# Fitting an antibody to N-acetyl-gamma-glutamyl-phosphate reductase

How can an antibody grip a surface that mixes oily side chains, charges and exposed strand backbone? Nonpolar groups favor burial, while buried polar groups need partners to replace the water they lose. This site on a gammaproteobacterial N-acetyl-gamma-glutamyl-phosphate reductase poses both problems. Every structure and outcome here is computed, with none measured at the bench.

Target sequence: MLNTLIVGASGYAGAELVTYVNRHPDMTITALTVSAQSNDAGKLISDLHPQLKGIVDLPLQPMSDISEFSGGVDVVFLRHRA

Starting antibody: VH: QVQLVQSGAEVKKPGSSVKVSCKASGGKISNYAISWVRQAPGQGLEWMGWIFPFFGKLNYAQKFQGRVIITADESSNTAYMELNSLKSEDTAVYYCAKILVYIKSPDEDIPFLLMKIWGQGTMVTVSS VL: DIVLTQTPLSLPVSLGDQASISCRSSQSVVNSYGITILHWYLQKPGQSPKLLIYKVSNRASGVPDRFSGSGSGTDFTLKISRVEAEDLGVYFCSQTLRPDSITFGAGTKLELK

Predicted structure:
Amino acid sequence: MLNTLIVGASGYAGAELVTYVNRHPDMTITALTVSAQSNDAGKLISDLHPQLKGIVDLPLQPMSDISEFSGGVDVVFLRHRA
Amino acid sequence: QVQLVQSGAEVKKPGSSVKVSCKASGGKISNYAISWVRQAPGQGLEWMGWIFPFFGKLNYAQKFQGRVIITADESSNTAYMELNSLKSEDTAVYYCAKILVYIKSPDEDIPFLLMKIWGQGTMVTVSS
Amino acid sequence: DIVLTQTPLSLPVSLGDQASISCRSSQSVVNSYGITILHWYLQKPGQSPKLLIYKVSNRASGVPDRFSGSGSGTDFTLKISRVEAEDLGVYFCSQTLRPDSITFGAGTKLELK
Repeated sequence: MLNTLIVGASGYAGAELVTYVNRHPDMTITALTVSAQSNDAGKLISDLHPQLKGIVDLPLQPMSDISEFSGGVDVVFLRHRA
Repeated sequence: QVQLVQSGAEVKKPGSSVKVSCKASGGKISNYAISWVRQAPGQGLEWMGWIFPFFGKLNYAQKFQGRVIITADESSNTAYMELNSLKSEDTAVYYCAKILVYIKSPDEDIPFLLMKIWGQGTMVTVSS
Repeated sequence: DIVLTQTPLSLPVSLGDQASISCRSSQSVVNSYGITILHWYLQKPGQSPKLLIYKVSNRASGVPDRFSGSGSGTDFTLKISRVEAEDLGVYFCSQTLRPDSITFGAGTKLELK
């Protein structure tokens, strides 16, 4: 099982990636993160993207530093903007 | 917790080959991006290549292209680095390291790599 | 390949000193996302290298706050505010801008006077 962290997960591109990883038989989501200053911190991804309700109801966790979440992670999917 | 345990020290003659092993525990080797780095005595670090079997990715440093073969074997949970046509300047400690991989999507090139978990190293001595 | 030039190559210190290590890249190490892909590793005597700082200034897990990284453009600096005995070893900067071309600086040996 490939352990994945999805950073910057709140937007439409993040939701697509969440769907992809959730459907993949060999991948699992360890956490979904947003910047510590995001207005979406603490919301469920499924509250922002209703098509995910009952499918992926994971919280968008505030993150200041990736080391807070990267233990046991094999891949980080980065939805970062310049 | 993930650990990488490497094979023992080797003494080789010039012109021969060496195959260093890197056995994973705490997870499946096919799920790891594994990098190989060497260090000649009293010298710095030199990247050789990396493999990520899950996405079918393999990269070699240009210096080692044609002499290095990096593989992973799921049945033994072991990655291998084979260096051919050995010379005295290939005398070094060879390290494997698990990489935390950062990508935009599964189909894109990997934008940057962090070598977080290192094996203990394998001394390879090439002497005539 | 991107060449990383570290200075000094040897840095003799007394315990409690401040230490400063420079890394200069031959070209920009900023990727298309605007992230500066410059990292620092510490290799203590007789040990494998360990990740110390990533993306210029972010401390890896378990790294004390006496370590700080800074820099921009092509000039980067690692500082140790008060050197302790466990900080002795060789410090390497590294860039991973391209997945097919990873390079390291030559190393800076932090050692007792």

Numbering is sequential along each chain. Initially, heavy-chain CDR-H3 pairs its backbone with target Val76 and Leu78, while CDR-H2 phenylalanines lie against target Leu2 and its neighbors. Each trial is compared with the parent, the best design so far.

## What does light-chain tyrosine 33 to phenylalanine do?

Predicted binding holds steady, and the parent stays. Tyr33 grazes target His80 and Arg81, whereas phenylalanine rests against His80. The hydroxyl appears dispensable at this stage.

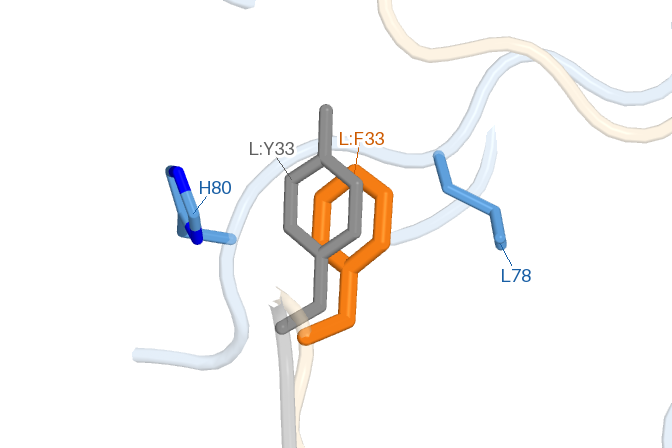
Light-chain tyrosine 33 to phenylalanine, with the old side chain gray, the new one orange, and target Leu78 and His80 blue. In every panel, a dashed line is a polar contact in that particular model; the text follows the consensus of the predictions, so the two can differ.

## How does heavy-chain proline 111 to alanine fare?

Computed binding goes up, and the edit is kept. Proline has no lasting target contact, and alanine only brushes target Leu78. Elsewhere, heavy-chain Tyr102 trades target Ile66 for packing and a hydrogen bond with Glu68, and heavy-chain Leu100 reaches target Phe69. Removing proline's backbone constraint may let CDR-H3 settle differently.

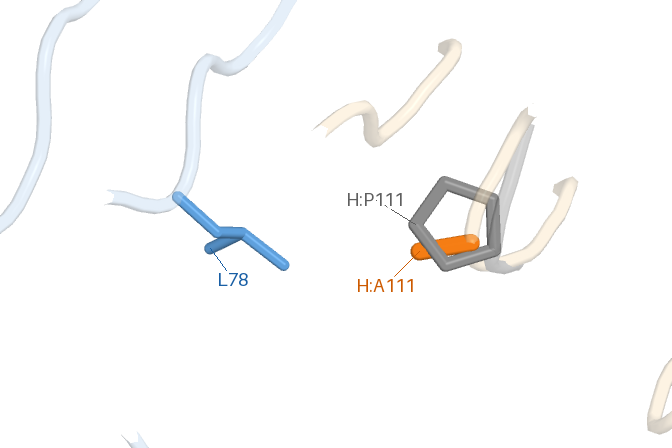
Heavy-chain proline 111 to alanine, beside target Leu78.

## What follows from heavy-chain phenylalanine 54 to leucine, serine 105 to proline and lysine 116 to tyrosine?

The modelled interface improves, and all three carry forward. Ser105 skims target Phe77 and Arg79, but proline nestles against Leu17, Phe77, Leu78 and His80, plausibly supplying both nonpolar surface and stiffness. Tyr116 meets target Phe69, as lysine does. Leu54 keeps target Leu2 and Asp26 but loses His24 and Met27. This trial cannot divide the credit.

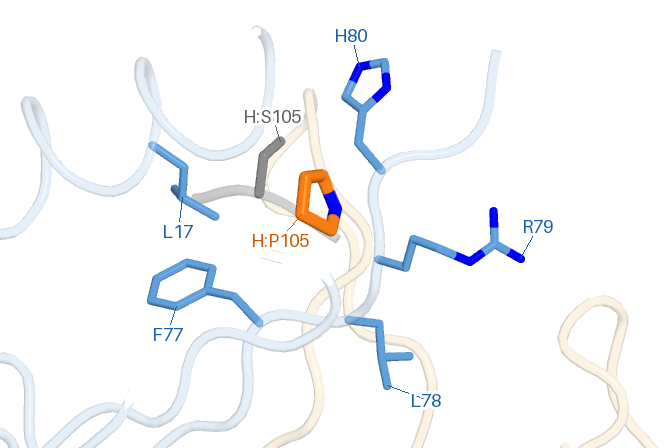
Heavy-chain serine 105 to proline, among target Leu17, Phe77, Leu78, Arg79 and His80.

## What about heavy-chain asparagine 31 to glycine?

The design is far less likely to bind, by the model, and is dropped. Asn31 lightly touches target Met1, Leu2 and Asp26, and glycine retains only a slight touch on Leu2. Heavy-chain Phe55 also loses target Met27, and heavy-chain Pro105 loses target His80. Glycine may loosen CDR-H1 and unsettle the wider fit.

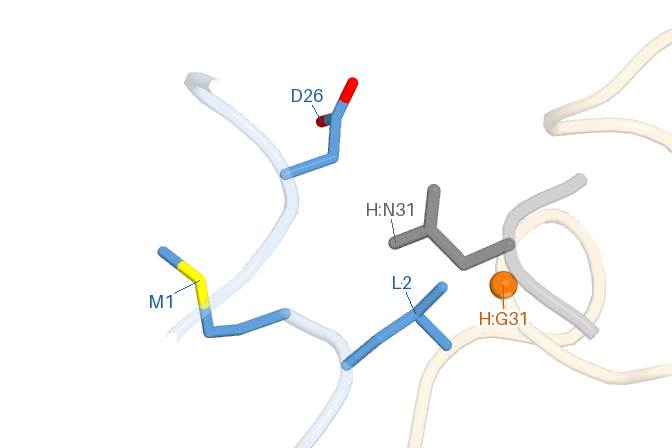
Heavy-chain asparagine 31 to glycine, near target Met1, Leu2 and Asp26.

## What comes of heavy-chain tyrosine 32 to aspartate and tyrosine 116 to leucine, with light-chain serine 61 to aspartate?

Computed binding falls sharply, so the parent stands. In the parent, Tyr32 lies against target Leu2 and Asp74, Tyr116 meets target Phe69, and Ser61 grazes that same ring. The variant cannot be placed reliably. Lost aromatic packing or repulsion from target Asp74 could contribute, but no edit is isolated.

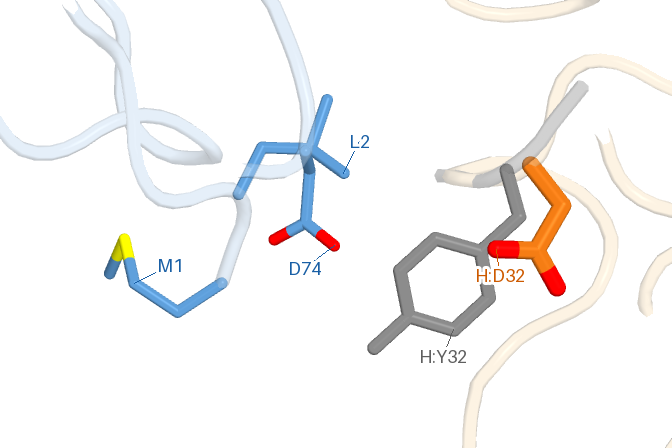
Heavy-chain tyrosine 32 to aspartate, near target Met1, Leu2 and Asp74.

## What does heavy-chain proline 106 to leucine change?

The variant is predicted to bind much more weakly and is discarded. Either residue contacts target His80, but neighboring heavy-chain Pro105 loses target Phe77 and His80. Pro106 may hold the bend that positions its neighbor.

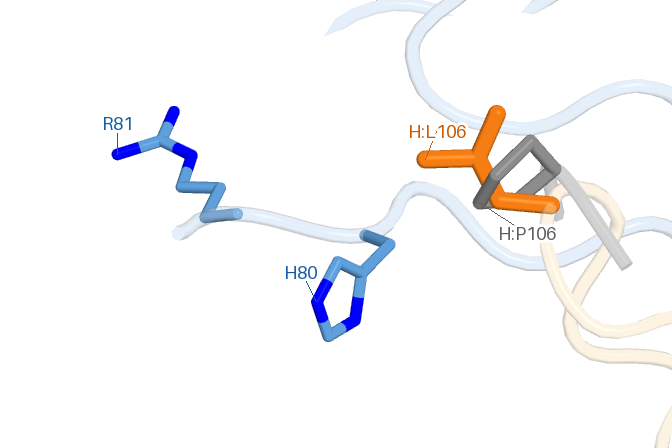
Heavy-chain proline 106 to leucine, beside target His80 and Arg81.

## How does light-chain isoleucine 35 to methionine compare?

The prediction hardly moves, and isoleucine stays. Flexible methionine turns a glancing touch on target Leu78 into fuller packing, without evident benefit.

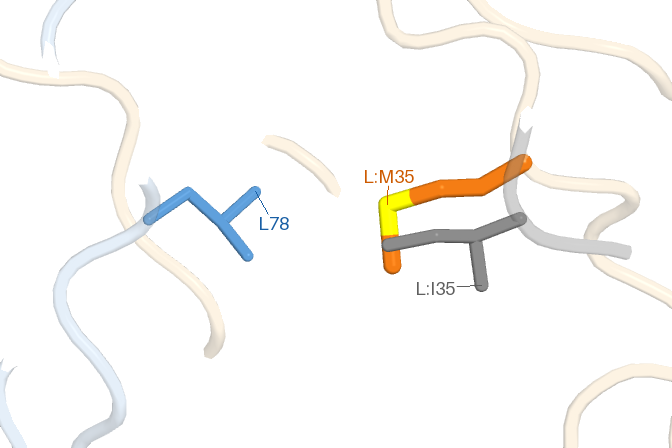
Light-chain isoleucine 35 to methionine, beside target Leu78.

## What happens with heavy-chain isoleucine 99 to alanine?

The design is more likely to bind, by the model, and becomes the parent. Both residues make only faint contact with target Asp74, but adjacent heavy-chain Leu100 now reaches target Val73. Less bulk at the base of CDR-H3 may help the loop seat itself.

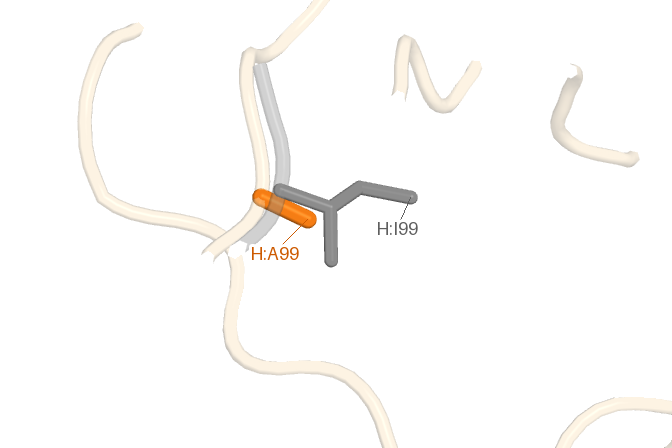
Heavy-chain isoleucine 99 to alanine, with no target residue close enough to draw.

## What is the effect of heavy-chain phenylalanine 52 to aspartate?

The modelled interface deteriorates severely, and the edit is rejected. Phe52 covers target Leu2 and Val75, while the variant has no dependable binding arrangement. A small, charged carboxylate is probably a poor partner for these oily side chains.

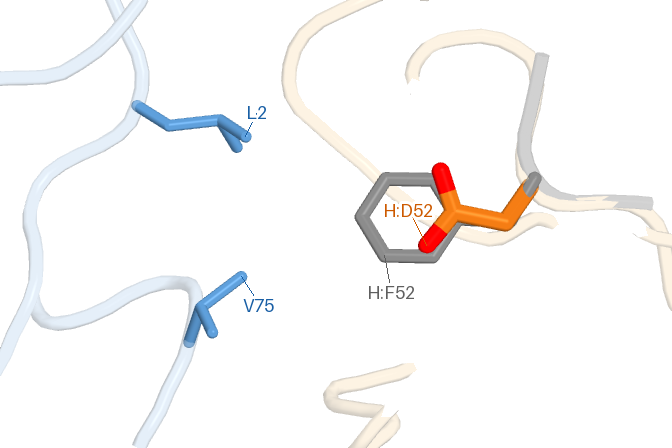
Heavy-chain phenylalanine 52 to aspartate, overlaid on the parent's pose near target Leu2 and Val75.

## How does heavy-chain proline 106 to isoleucine turn out?

Computed binding goes down, so proline remains. Isoleucine keeps target His80, but heavy-chain Pro105 again loses target Phe77, and light-chain Tyr33 stops packing against target Arg79. As with leucine, nonpolar bulk seems unable to replace proline's shape.

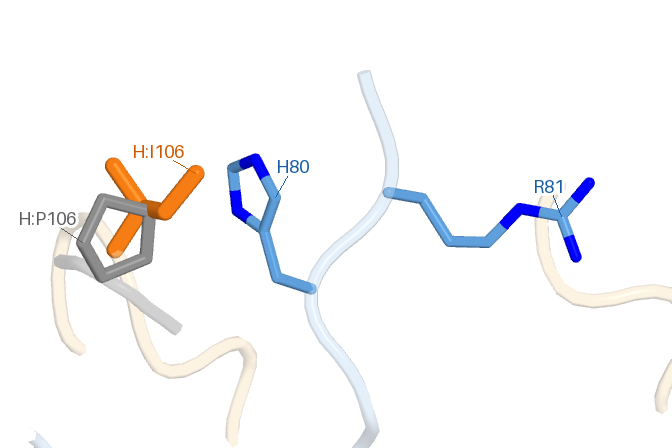
Heavy-chain proline 106 to isoleucine, beside target His80 and Arg81.

## What does heavy-chain leucine 100 to tyrosine bring?

Predicted binding is much weaker, and the parent is unchanged. Leucine touches target Glu68, Phe69 and Val73, and tyrosine exchanges Glu68 for Asp74. The contacts alone do not explain the drop, though the large ring may fit awkwardly.

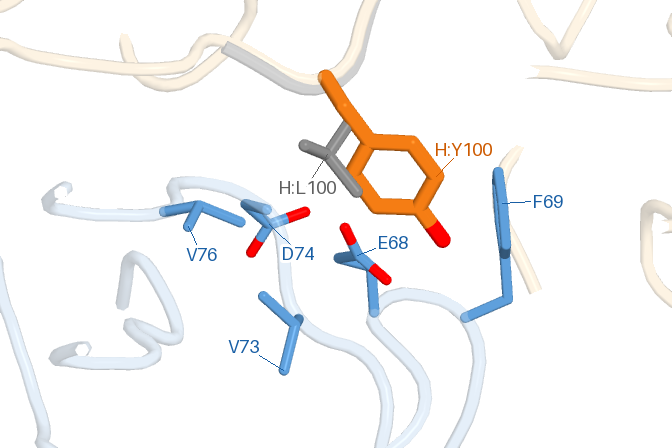
Heavy-chain leucine 100 to tyrosine, among target Glu68, Phe69, Val73, Asp74 and Val76.

## And heavy-chain leucine 100 to valine?

Computed binding is about level, and leucine stays. Valine retains target Phe69 while giving up Glu68 and Val73. This position seems to tolerate shrinking better than enlargement.

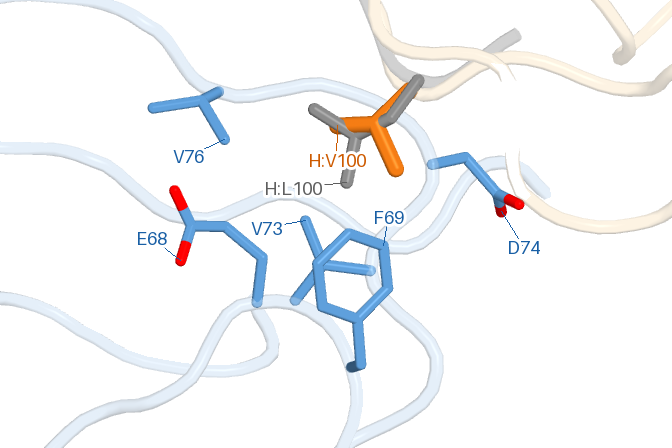
Heavy-chain leucine 100 to valine, among target Glu68, Phe69, Val73, Asp74 and Val76.

## What results from heavy-chain phenylalanine 55 to tyrosine, valine 101 to serine and isoleucine 103 to phenylalanine?

Binding becomes far less likely, by the model, and none is kept. In the parent, Phe55 contacts target Leu2 and Met27, and Val101 pairs its backbone with target Asp74 and Val76. Ile103 pairs with target Val76 and Leu78 while covering Val75 and Phe77. The variant's placement is uncertain. Losing two beta-branched residues, which favor strands, could weaken the pairing, but the individual effects are unknown.

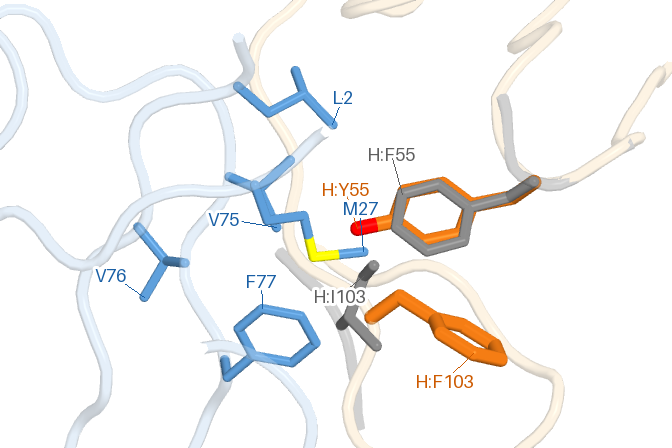
Heavy-chain isoleucine 103 to phenylalanine and phenylalanine 55 to tyrosine, overlaid on the parent's pose near target Leu2, Met27, Val75, Val76 and Phe77.

## Where does heavy-chain proline 106 to phenylalanine lead?

The modelled interface deteriorates, and the parent remains. Phenylalanine adds target Glu16 and Leu17 to the His80 contact. However, light-chain Tyr33 loses its packing and hydrogen bond with target Arg79. All three replacements cost heavy-chain Pro105 its contact with target Phe77, suggesting that loop shape outweighs extra reach.

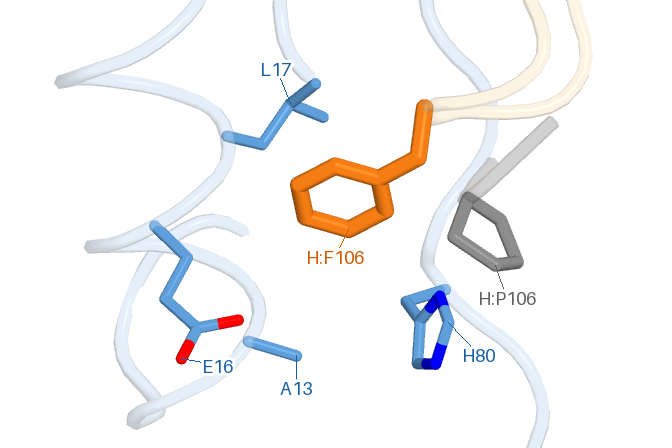
Heavy-chain proline 106 to phenylalanine, near target Ala13, Glu16, Leu17 and His80.

## What does heavy-chain leucine 54 to phenylalanine do?

This reversal is predicted to bind more tightly and is adopted. The broader ring recovers target His24 and Met27 alongside Leu2 and Asp26, and heavy-chain Asn31 again hydrogen-bonds to the target Met1 backbone. The earlier triple edit therefore probably gained despite Leu54.

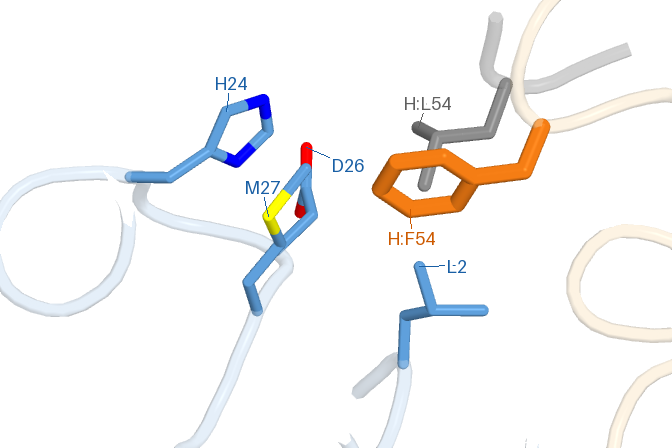
Heavy-chain leucine 54 to phenylalanine, among target Leu2, His24, Asp26 and Met27.

## How does heavy-chain lysine 104 to phenylalanine fare?

Computed binding declines, so lysine stays. Phenylalanine presses against target Leu78, which lysine only skims. Heavy-chain Pro105 gains a backbone hydrogen bond to target Arg79 but loses Leu78, and both heavy-chain Pro105 and Pro106 lose target His80. The ring may displace the loop tip.

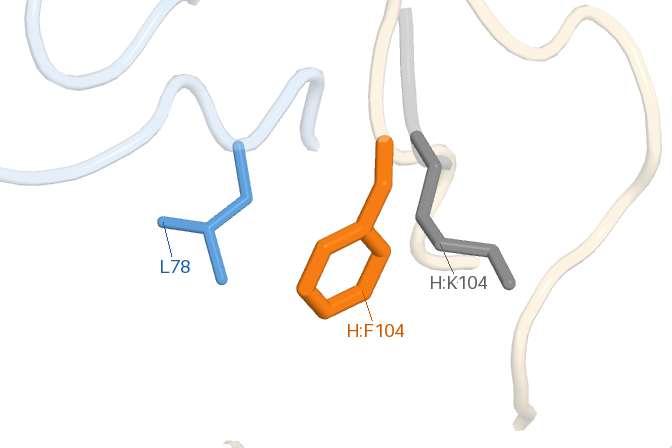
Heavy-chain lysine 104 to phenylalanine, beside target Leu78.

## What comes of heavy-chain phenylalanine 54 to leucine, isoleucine 103 to alanine and proline 105 to serine?

The variant is predicted to bind far more weakly and is set aside. Leu54 gives up target His24 and Met27. Ala103 preserves the backbone pairing but loses target Val75, and Ser105 only brushes target Leu17 and Phe77. Light-chain hydrogen bonds to target Arg79 and Arg81 also vanish. Pairing seems insufficient without nonpolar cover, though the effects of the edits at 103 and 105 cannot be separated.

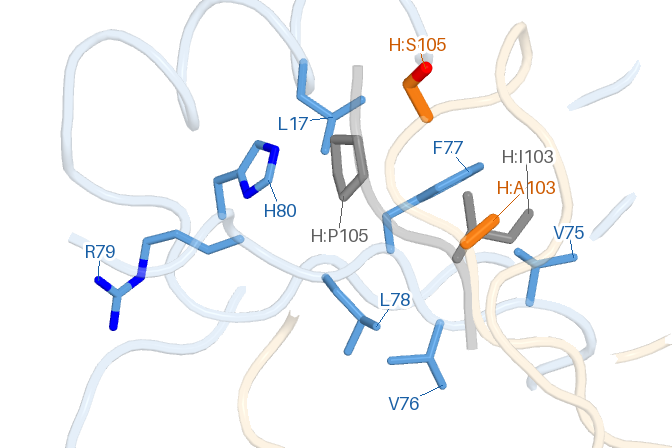
Heavy-chain isoleucine 103 to alanine and proline 105 to serine, near target Leu17, Val75, Phe77, Leu78 and His80.

## Which design comes out best?

The parent with Phe54 restored leads, with a confidently modelled interface and far better predicted binding than the start. It carries four heavy-chain edits: isoleucine 99 to alanine, serine 105 to proline, proline 111 to alanine and lysine 116 to tyrosine.

Final antibody: VH: QVQLVQSGAEVKKPGSSVKVSCKASGGKISNYAISWVRQAPGQGLEWMGWIFPFFGKLNYAQKFQGRVIITADESSNTAYMELNSLKSEDTAVYYCAKALVYIKPPDEDIAFLLMYIWGQGTMVTVSS VL: DIVLTQTPLSLPVSLGDQASISCRSSQSVVNSYGITILHWYLQKPGQSPKLLIYKVSNRASGVPDRFSGSGSGTDFTLKISRVEAEDLGVYFCSQTLRPDSITFGAGTKLELK

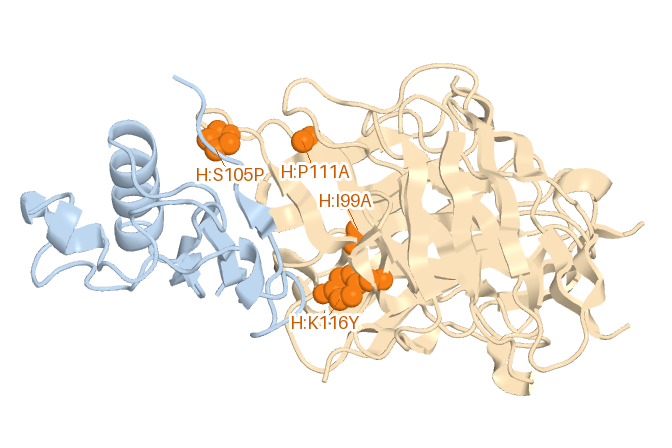
The final complex, with the target pale blue, the antibody pale orange and side chains that differ from the start as orange spheres.

## What does this target want from a binder?

The predictions favor backbone pairing surrounded by well-fitted nonpolar side chains. Heavy-chain Val101 and Ile103 pair with target Asp74, Val76 and Leu78, while heavy-chain Phe52, Phe54 and Phe55 cover the patch around target Leu2. Heavy-chain Pro105 and Pro106 fit the region around target Phe77 and His80, and heavy-chain Leu100 and Tyr116 meet target Phe69. Polar partners complete the modelled interface: heavy-chain Lys98 for target Asp74, and heavy-chain Tyr102 with light-chain Tyr54 and Lys55 for target Glu68.

On the heavy chain, the predictions also favor alanine at 99 and 111 and a modest aliphatic residue at 100. They disfavor glycine at 31, negative charge at 52, aromatic bulk at 100 or 104, and replacing Pro106 with a large nonpolar residue. An added contact appears useful only when the neighboring fit survives.